Mutating a nanobody against a sea squirt histone-fold protein

An isoleucine on a target helix, flanked by acidic residues, sits at the centre of this binding site. The target is a CBF/NF-Y/archaeal histone domain-containing protein from Ascidiacea, possibly just one domain of it, and the binder is a nanobody. All structures and outcomes here are computed predictions, not measurements.

Target sequence: MSEVITESGSPEQLKPDTAALDNETEKSERATKLPLARIRTLIKADPHVTIASQESVFLIAKSTELFIDSLAKNMYKITQQQKRKTMYKKDLETVIEILDEFAFLEGTTD

Starting nanobody: DVQLQESGGGLVQAGGSLRLSCAASGSILDLDVVGWWRQAPGKEREFVARISNGGNIKLADSVKGRFTISIDSAENTLALQMNRLKPEDTAVYYCFAFDKRLYWGQGTQVTVSS

Backbone model:
């Protein structure tokens, strides 16, 4: 598993300690489904971003997953209300028009 | 379930004004979003205006400067004031609300003659 390599671990161990830690549960809770290396690449696509800490990358990735969940759930409410099973572009257009938290997506459906 | 009923539609001359109202079965202020869509004959529904529970208003570009959306909390109604009406505004106007799901009214006909 990836966590082992990393980190935190580190070694030592010989000293099986510490380190190892309490960590397995915590690592599971902090896992993301999006690949952090890809998120880091996206963050650094802005030329003004020179350094992003690992914690910042993780928090952005986690926030992105929460955003996807929220957007999809709201779109699907529209889909179901229209007696459809498939979400379409028009469901996104509706969500963008009616919900403040998604208004920043205006223009993405062009 | 939220029940919505529009009123105030009718026939009006171009350049005239009309005020639509939408009554809701529950408190309008408890709904996440309320607003108006319209459907002209042979066309898909078109967004007109909405107001969110935070008070943020959005109007379609085609009606900006001519239409005003508001809530009358004392009457528990949503209103659409339509000024400088054009024949292109002819449509059935639907009140909608979004709160966990989308609710629609029955629609009220607005006809703008030239």
């Amino acid at each position: 598993m990836s966590e082992v390599i990393t980190e935190s671990g580190s070694p030592e161990q010989l000293k099986p300690d510490t380190a190892a830690l309490d960590n397995e549960t915590e690592k599971s809770e902090r896992a993301t489904k999006l690949p952090l290396a890809r998120i880091r690449t996206l963050i650094k696509a802005d030329p003004h971003v020179t350094i992003a800490s690992q914690e910042s990358v993780f928090l952005i990735a986690k926030s992105t997953e929460l955003f996807i969940d929220s957007l999809a759930k709201n779109m699907y409410k529209i889909t179901q209300q229209q007696k459809r099973k498939t979400m379409y572009k028009k469901d996104l257009e509706t969500v963008i028009e009616i919900l403040d938290e998604f208004a920043f997506l205006e223009g993405t459906t062009d | 379930d939220v029940q919505l009923q529009e009123s105030g539609g009718g026939l009006v001359q171009a350049g005239g004004s009309l005020r639509l109202s939408c009554a809701a079965s529950g408190s309008i202020l408890d709904l996440d979003v309320v607003g108006w869509w319209r459907q002209a004959p042979g066309k898909e529904r078109e967004f007109v205006a909405r107001i969110s529970n935070g008070g943020n208003i959005k109007l379609a570009d085609s009606v900006k400067g001519r239409f005003t959306i508001s809530i009358d909390s004392a009457e528990n109604t949503l209103a659409l004031q339509m000024n400088r009406l054009k024949p292109e505004d002819t449509a059935v106007y639907y009140c909608f609300a979004f709160d966990k799901r989308l609710y629609w009214g029955q629609g009220t006909q607005v006809t703008v003659s030239s």

Numbering runs sequentially along each chain, not by an antibody scheme. The central isoleucine is the target's Ile98, with Glu97 and Asp100 close by, while Lys77, Ile78 and Gln81 form another helical patch. Each candidate mutates the incumbent, the best design so far, and is compared with it.

1. Q: Is R50Y, in CDR2, predicted to impair binding to the target? A: Yes, predicted binding is impaired. The binder's Arg50 forms a salt bridge with target Asp100, hydrogen-bonds to the backbone of Glu97 and Ile98, and rests against Ile98. Tyrosine has neither the charge nor the flexibility, which may explain why this candidate cannot be placed reliably on the target.

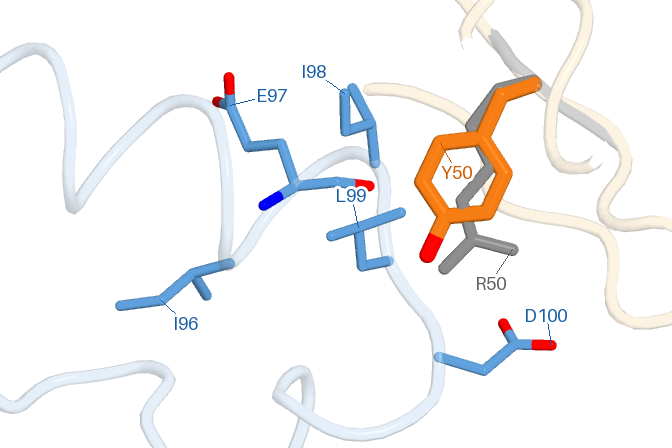
R50Y laid onto the earlier pose near target Ile96 to Asp100, with the old side chain gray, the new one orange and target residues blue. In every panel, a dashed line is a polar contact in that particular model; the text counts only contacts that most of the models share.

2. Q: Does L102T, in CDR3, strengthen the binder's modelled hold on the target? A: No, modelled binding gets weaker. The binder's Leu102 lies against target Ile78 and Gln81, and its backbone hydrogen-bonds to Gln81. With threonine, no dependable binding arrangement emerges. A shorter, more polar side chain probably covers this patch poorly.

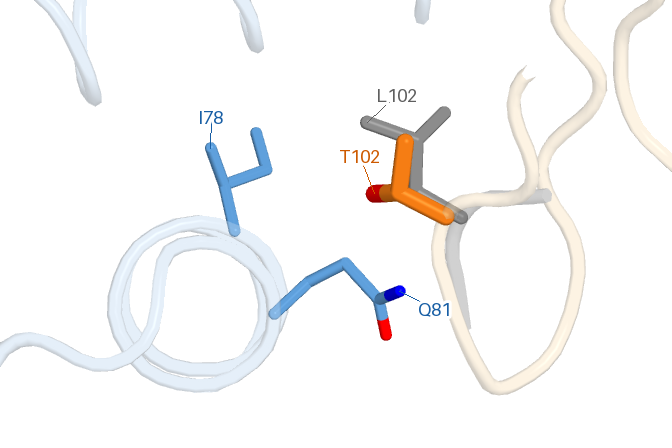
L102T beside target Ile78 and Gln81.

3. Q: True or false: the F98N candidate, altered in CDR3, is expected to bind less tightly than the incumbent. A: True, it is expected to bind less tightly. The binder's Phe98 leans on the target's hydrophobic Ile98 and Leu99. Asparagine's small polar amide is likely a poor partner for them, and the candidate's position on the target becomes uncertain.

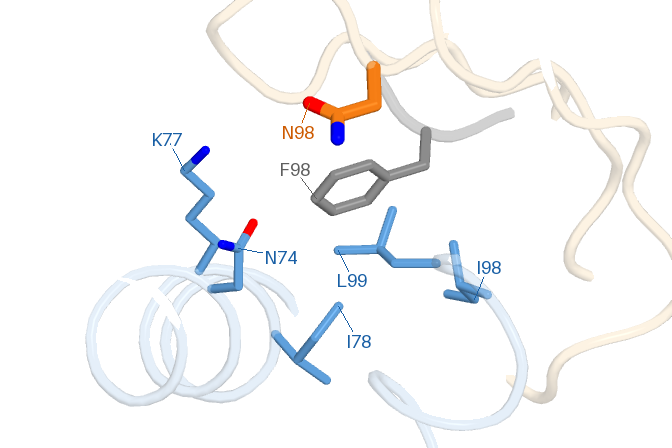
F98N with target Asn74, Lys77, Ile78, Ile98 and Leu99.

4. Q: Does L102M, in CDR3, impair predicted binding? A: No, it improves predicted binding and is carried forward. Methionine keeps leucine's contact with target Ile78 and Gln81, though the backbone hydrogen bond goes. The binder's Phe47 now reaches target Ile98, Phe98 reaches Lys77 and Trp104 reaches Gln81, while Val33 slips away from Ile98. A longer, more flexible hydrophobic chain may let the whole face settle better.

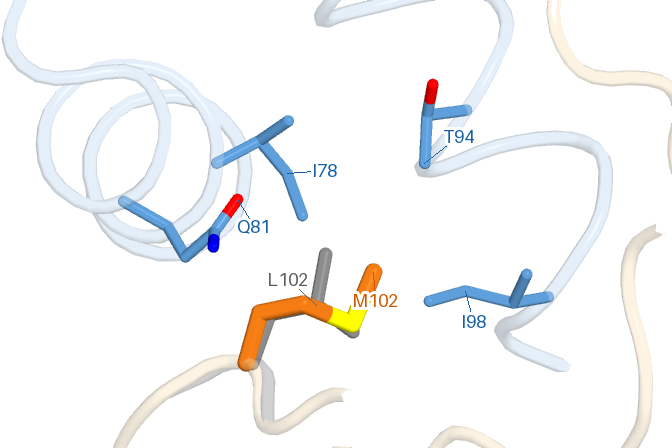
L102M, with the old binder laid onto the new pose, near target Ile78, Gln81, Thr94 and Ile98.

5. Q: Is F96M, in CDR3, expected to strengthen the binder's grip? A: No, predicted binding stays roughly where it was, and Phe96 remains. Methionine sits against target Ile98 as the ring does. The binder's Val33 regains Ile98, and Arg101 and the Met102 backbone engage Gln81, but Phe47 loses Ile98 and Phe98 loses Lys77 and Ile78. The gains and losses seem to cancel.

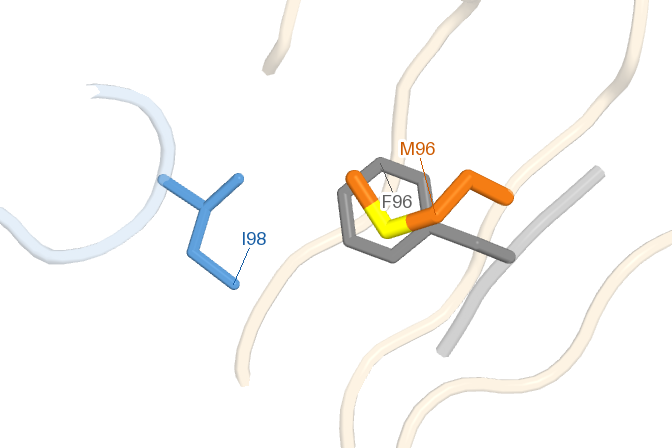
F96M next to target Ile98.

6. Q: True or false: the V33F candidate, altered in CDR1, binds less tightly than the incumbent in the model. A: True, modelled binding is far weaker. The binder's Val33 only grazes target Ile98 and Leu99, which might suggest a gap to fill. Yet phenylalanine leaves the complex without a trustworthy arrangement, so the space is probably too small for a ring.

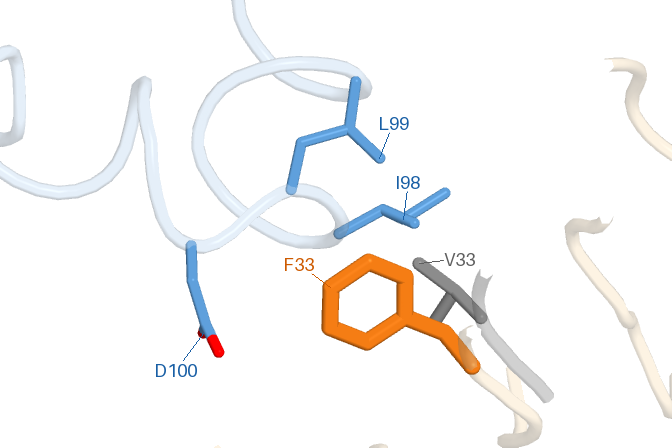
V33F near target Ile98, Leu99 and Asp100.

7. Q: Does F96L, in CDR3, harm computed binding? A: Yes, computed binding is impaired. Leucine only brushes target Ile98, where phenylalanine makes full contact. The binder's Phe47 and Arg50 also stop packing against Ile98, and Trp37 leaves Thr94. Val33 regains Ile98 and the Met102 backbone bonds to Gln81, evidently without compensating. Leucine may lack the reach of phenylalanine or methionine.

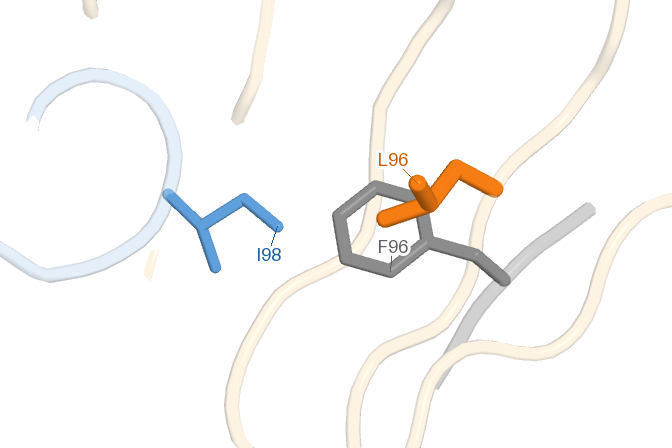
F96L next to target Ile98.

8. Q: Is D99M, in CDR3, predicted to strengthen binding? A: No, predicted binding gets weaker. The binder's Asp99 hydrogen-bonds to target Lys77 through its backbone, so its side chain might look free to vary. With methionine, however, no reliable placement is found. The contacts do not explain why, though a long side chain may hinder the loop.

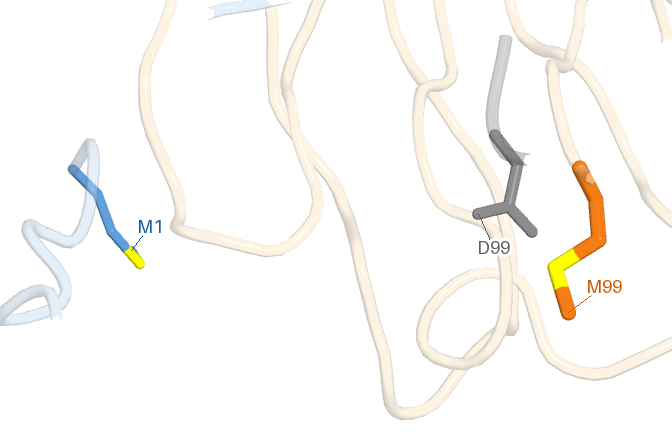
D99M, shown with target Met1.

9. Q: True or false: the D99G candidate, altered in CDR3, is expected to bind less tightly than the incumbent. A: False; it is expected to bind far more tightly, and the mutation is kept. Glycine preserves the backbone hydrogen bond to target Lys77, and the binder's Lys58 gains one to the backbone of Glu97. That hardly accounts for so large a change. Glycine may allow a loop shape that aspartate and methionine both resist.

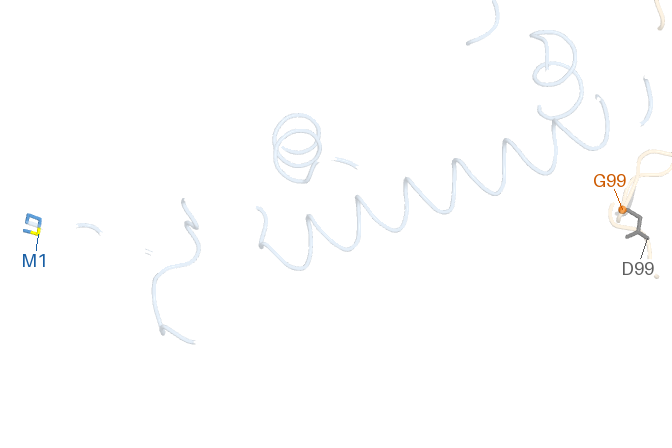
D99G, shown with target Met1.

10. Q: Does F96N, in CDR3, impair modelled binding? A: Yes, modelled binding suffers. Unlike the binder's Phe96, asparagine keeps no lasting contact with the target, and the framework's Trp37 loses target Ile98 as well. A short polar side chain probably leaves a hole in the hydrophobic shell around that isoleucine.

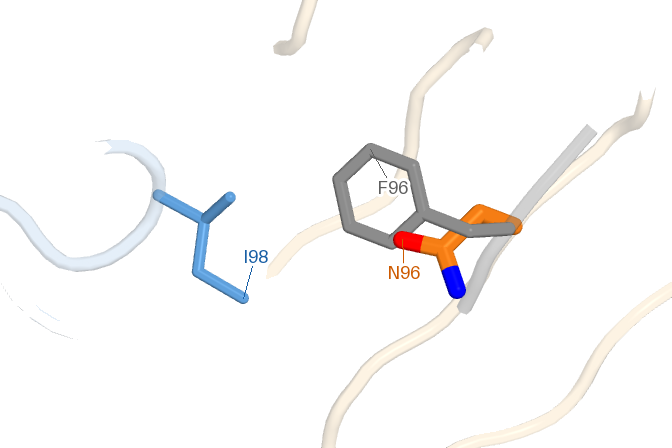
F96N next to target Ile98.

11. Q: Does K100R, in CDR3, tighten the predicted hold on the target? A: No, predicted binding is about the same, and the binder keeps Lys100. Lysine and arginine alike just skim target Lys77. Exchanging one long, positive side chain for another at the fringe of the interface appears to matter little.

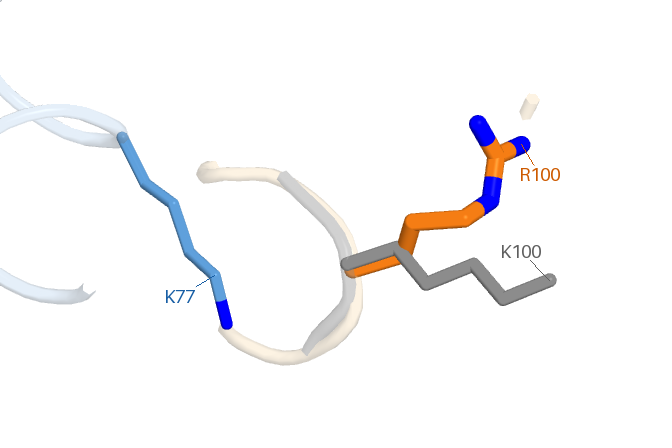
K100R near target Lys77.

12. Q: True or false: the R50M candidate, altered in CDR2, has weaker computed binding than the incumbent. A: True, computed binding is weaker. Methionine still lies against target Ile98, but gives up arginine's salt bridge to Asp100 and hydrogen bond to the Ile98 backbone. The binder's Ser52 also loses its hydrogen bond to Asp100, and Trp37 loses Ile98. Imitating arginine's hydrocarbon stem is apparently not enough.

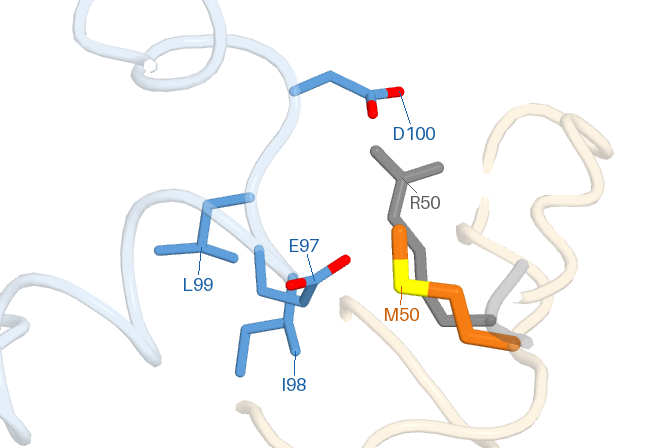
R50M with target Glu97, Ile98, Leu99 and Asp100.

13. Q: Is R50I, in CDR2, expected to impair binding? A: Yes, predicted binding is severely impaired. Isoleucine also keeps contact with target Ile98 while losing arginine's polar bonds. The binder's Trp37 again parts from Ile98, and Lys58 loses its salt bridge to Glu97. A short, branched, uncharged chain seems even less suited to this acidic stretch than methionine.

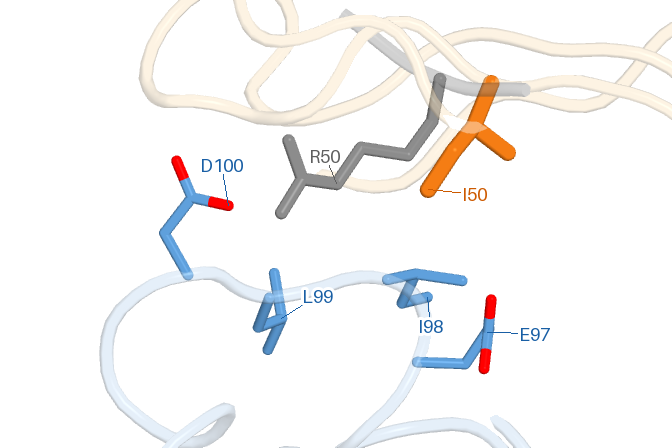
R50I with target Glu97, Ile98, Leu99 and Asp100.

14. Q: Does V33S, in CDR1, strengthen modelled binding? A: Yes, it strengthens modelled binding and joins the incumbent. Serine touches target Ile98, as valine does at this stage, and adds a hydrogen bond to its backbone. The binder's Arg50 now lies against Asp100 and takes up a bond to the Glu97 backbone, while Lys58 loses its own. Ser52 shifts its hydrogen bond to Asp100's backbone. A small hydroxyl group likely suits this tight spot beside exposed backbone.

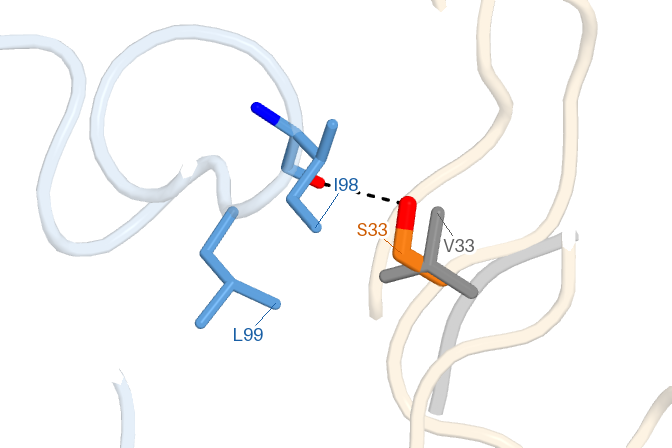
V33S beside target Ile98 and Leu99.

15. Q: True or false: the F98L candidate, altered in CDR3, is predicted to bind less tightly than the incumbent. A: False; predicted binding is roughly equal, and the binder retains Phe98. Leucine keeps target Lys77, Ile98 and Leu99 but loses Asn74 and Ile78, and the binder's Met102 picks up Ile78. Together with the asparagine result, this suggests that hydrophobic character matters more here than an aromatic ring.

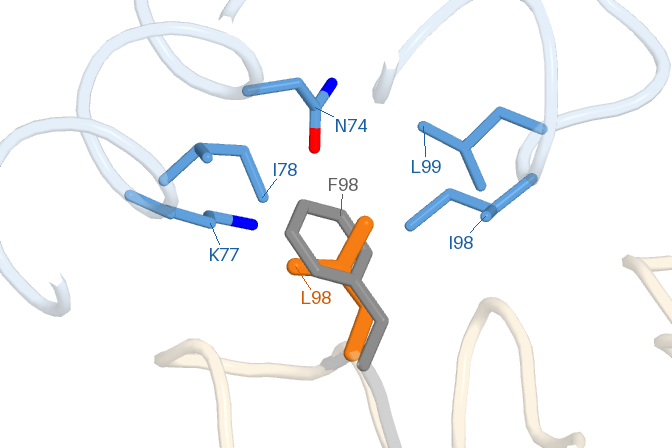
F98L with target Asn74, Lys77, Ile78, Ile98 and Leu99.

16. Q: Does R50S, in CDR2, impair computed binding? A: Yes, computed binding is far weaker. Serine scarcely reaches target Glu97 and Ile98, and arginine's salt bridge and hydrogen bonds vanish. The binder's Trp37 loses Ile98, and Ser52 trades its packing and backbone bond at Asp100 for a side-chain bond. Lys58 draws closer to Glu97, to little apparent effect. Polarity without length or charge seems insufficient.

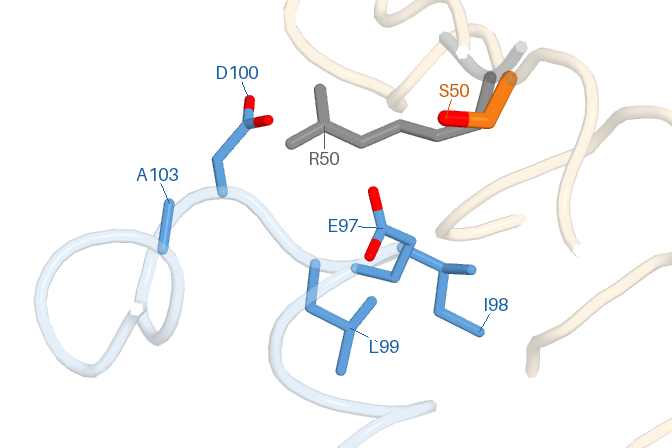
R50S with target Glu97, Ile98, Leu99, Asp100 and Ala103.

The best design overall is V33S+D99G+L102M. It is predicted to bind far better than the starting nanobody, and its interface is modelled with confidence.

Final nanobody: DVQLQESGGGLVQAGGSLRLSCAASGSILDLDSVGWWRQAPGKEREFVARISNGGNIKLADSVKGRFTISIDSAENTLALQMNRLKPEDTAVYYCFAFGKRMYWGQGTQVTVSS

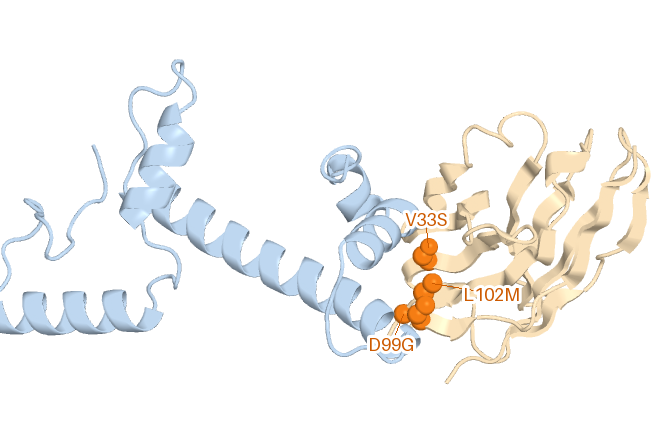
The whole final complex, with the target pale blue, the binder pale orange and the side chains that differ from the start as orange spheres.

The predictions favor a binder that encloses the target's Ile98 in hydrophobic side chains. The binder's Trp37, Phe96, Phe98 and Met102 all contribute. Position 96 accepts phenylalanine or methionine, and position 98 phenylalanine or leucine. Methionine does best of those tried at 102, where it works with Trp104 to cover target Gln81.

Around that core, the predictions favor positive and polar partners for the target's acids. The binder's Arg50 outperforms every replacement tried, probably because it pairs with Asp100 while also bonding to the target's backbone. Lys58 pairs with Glu97 and Glu106, and Ser52 and Asn56 hydrogen-bond to Asp100, though these three binder positions are not varied here. Small residues are favored at two places: serine at 33, bonding to the Ile98 backbone, and glycine at 99, whose backbone meets target Lys77.

The changes to avoid, on these predictions, are an uncharged residue at 50, a bulky ring at 33, methionine at 99, leucine at 96, and short polar side chains at 96, 98 or 102.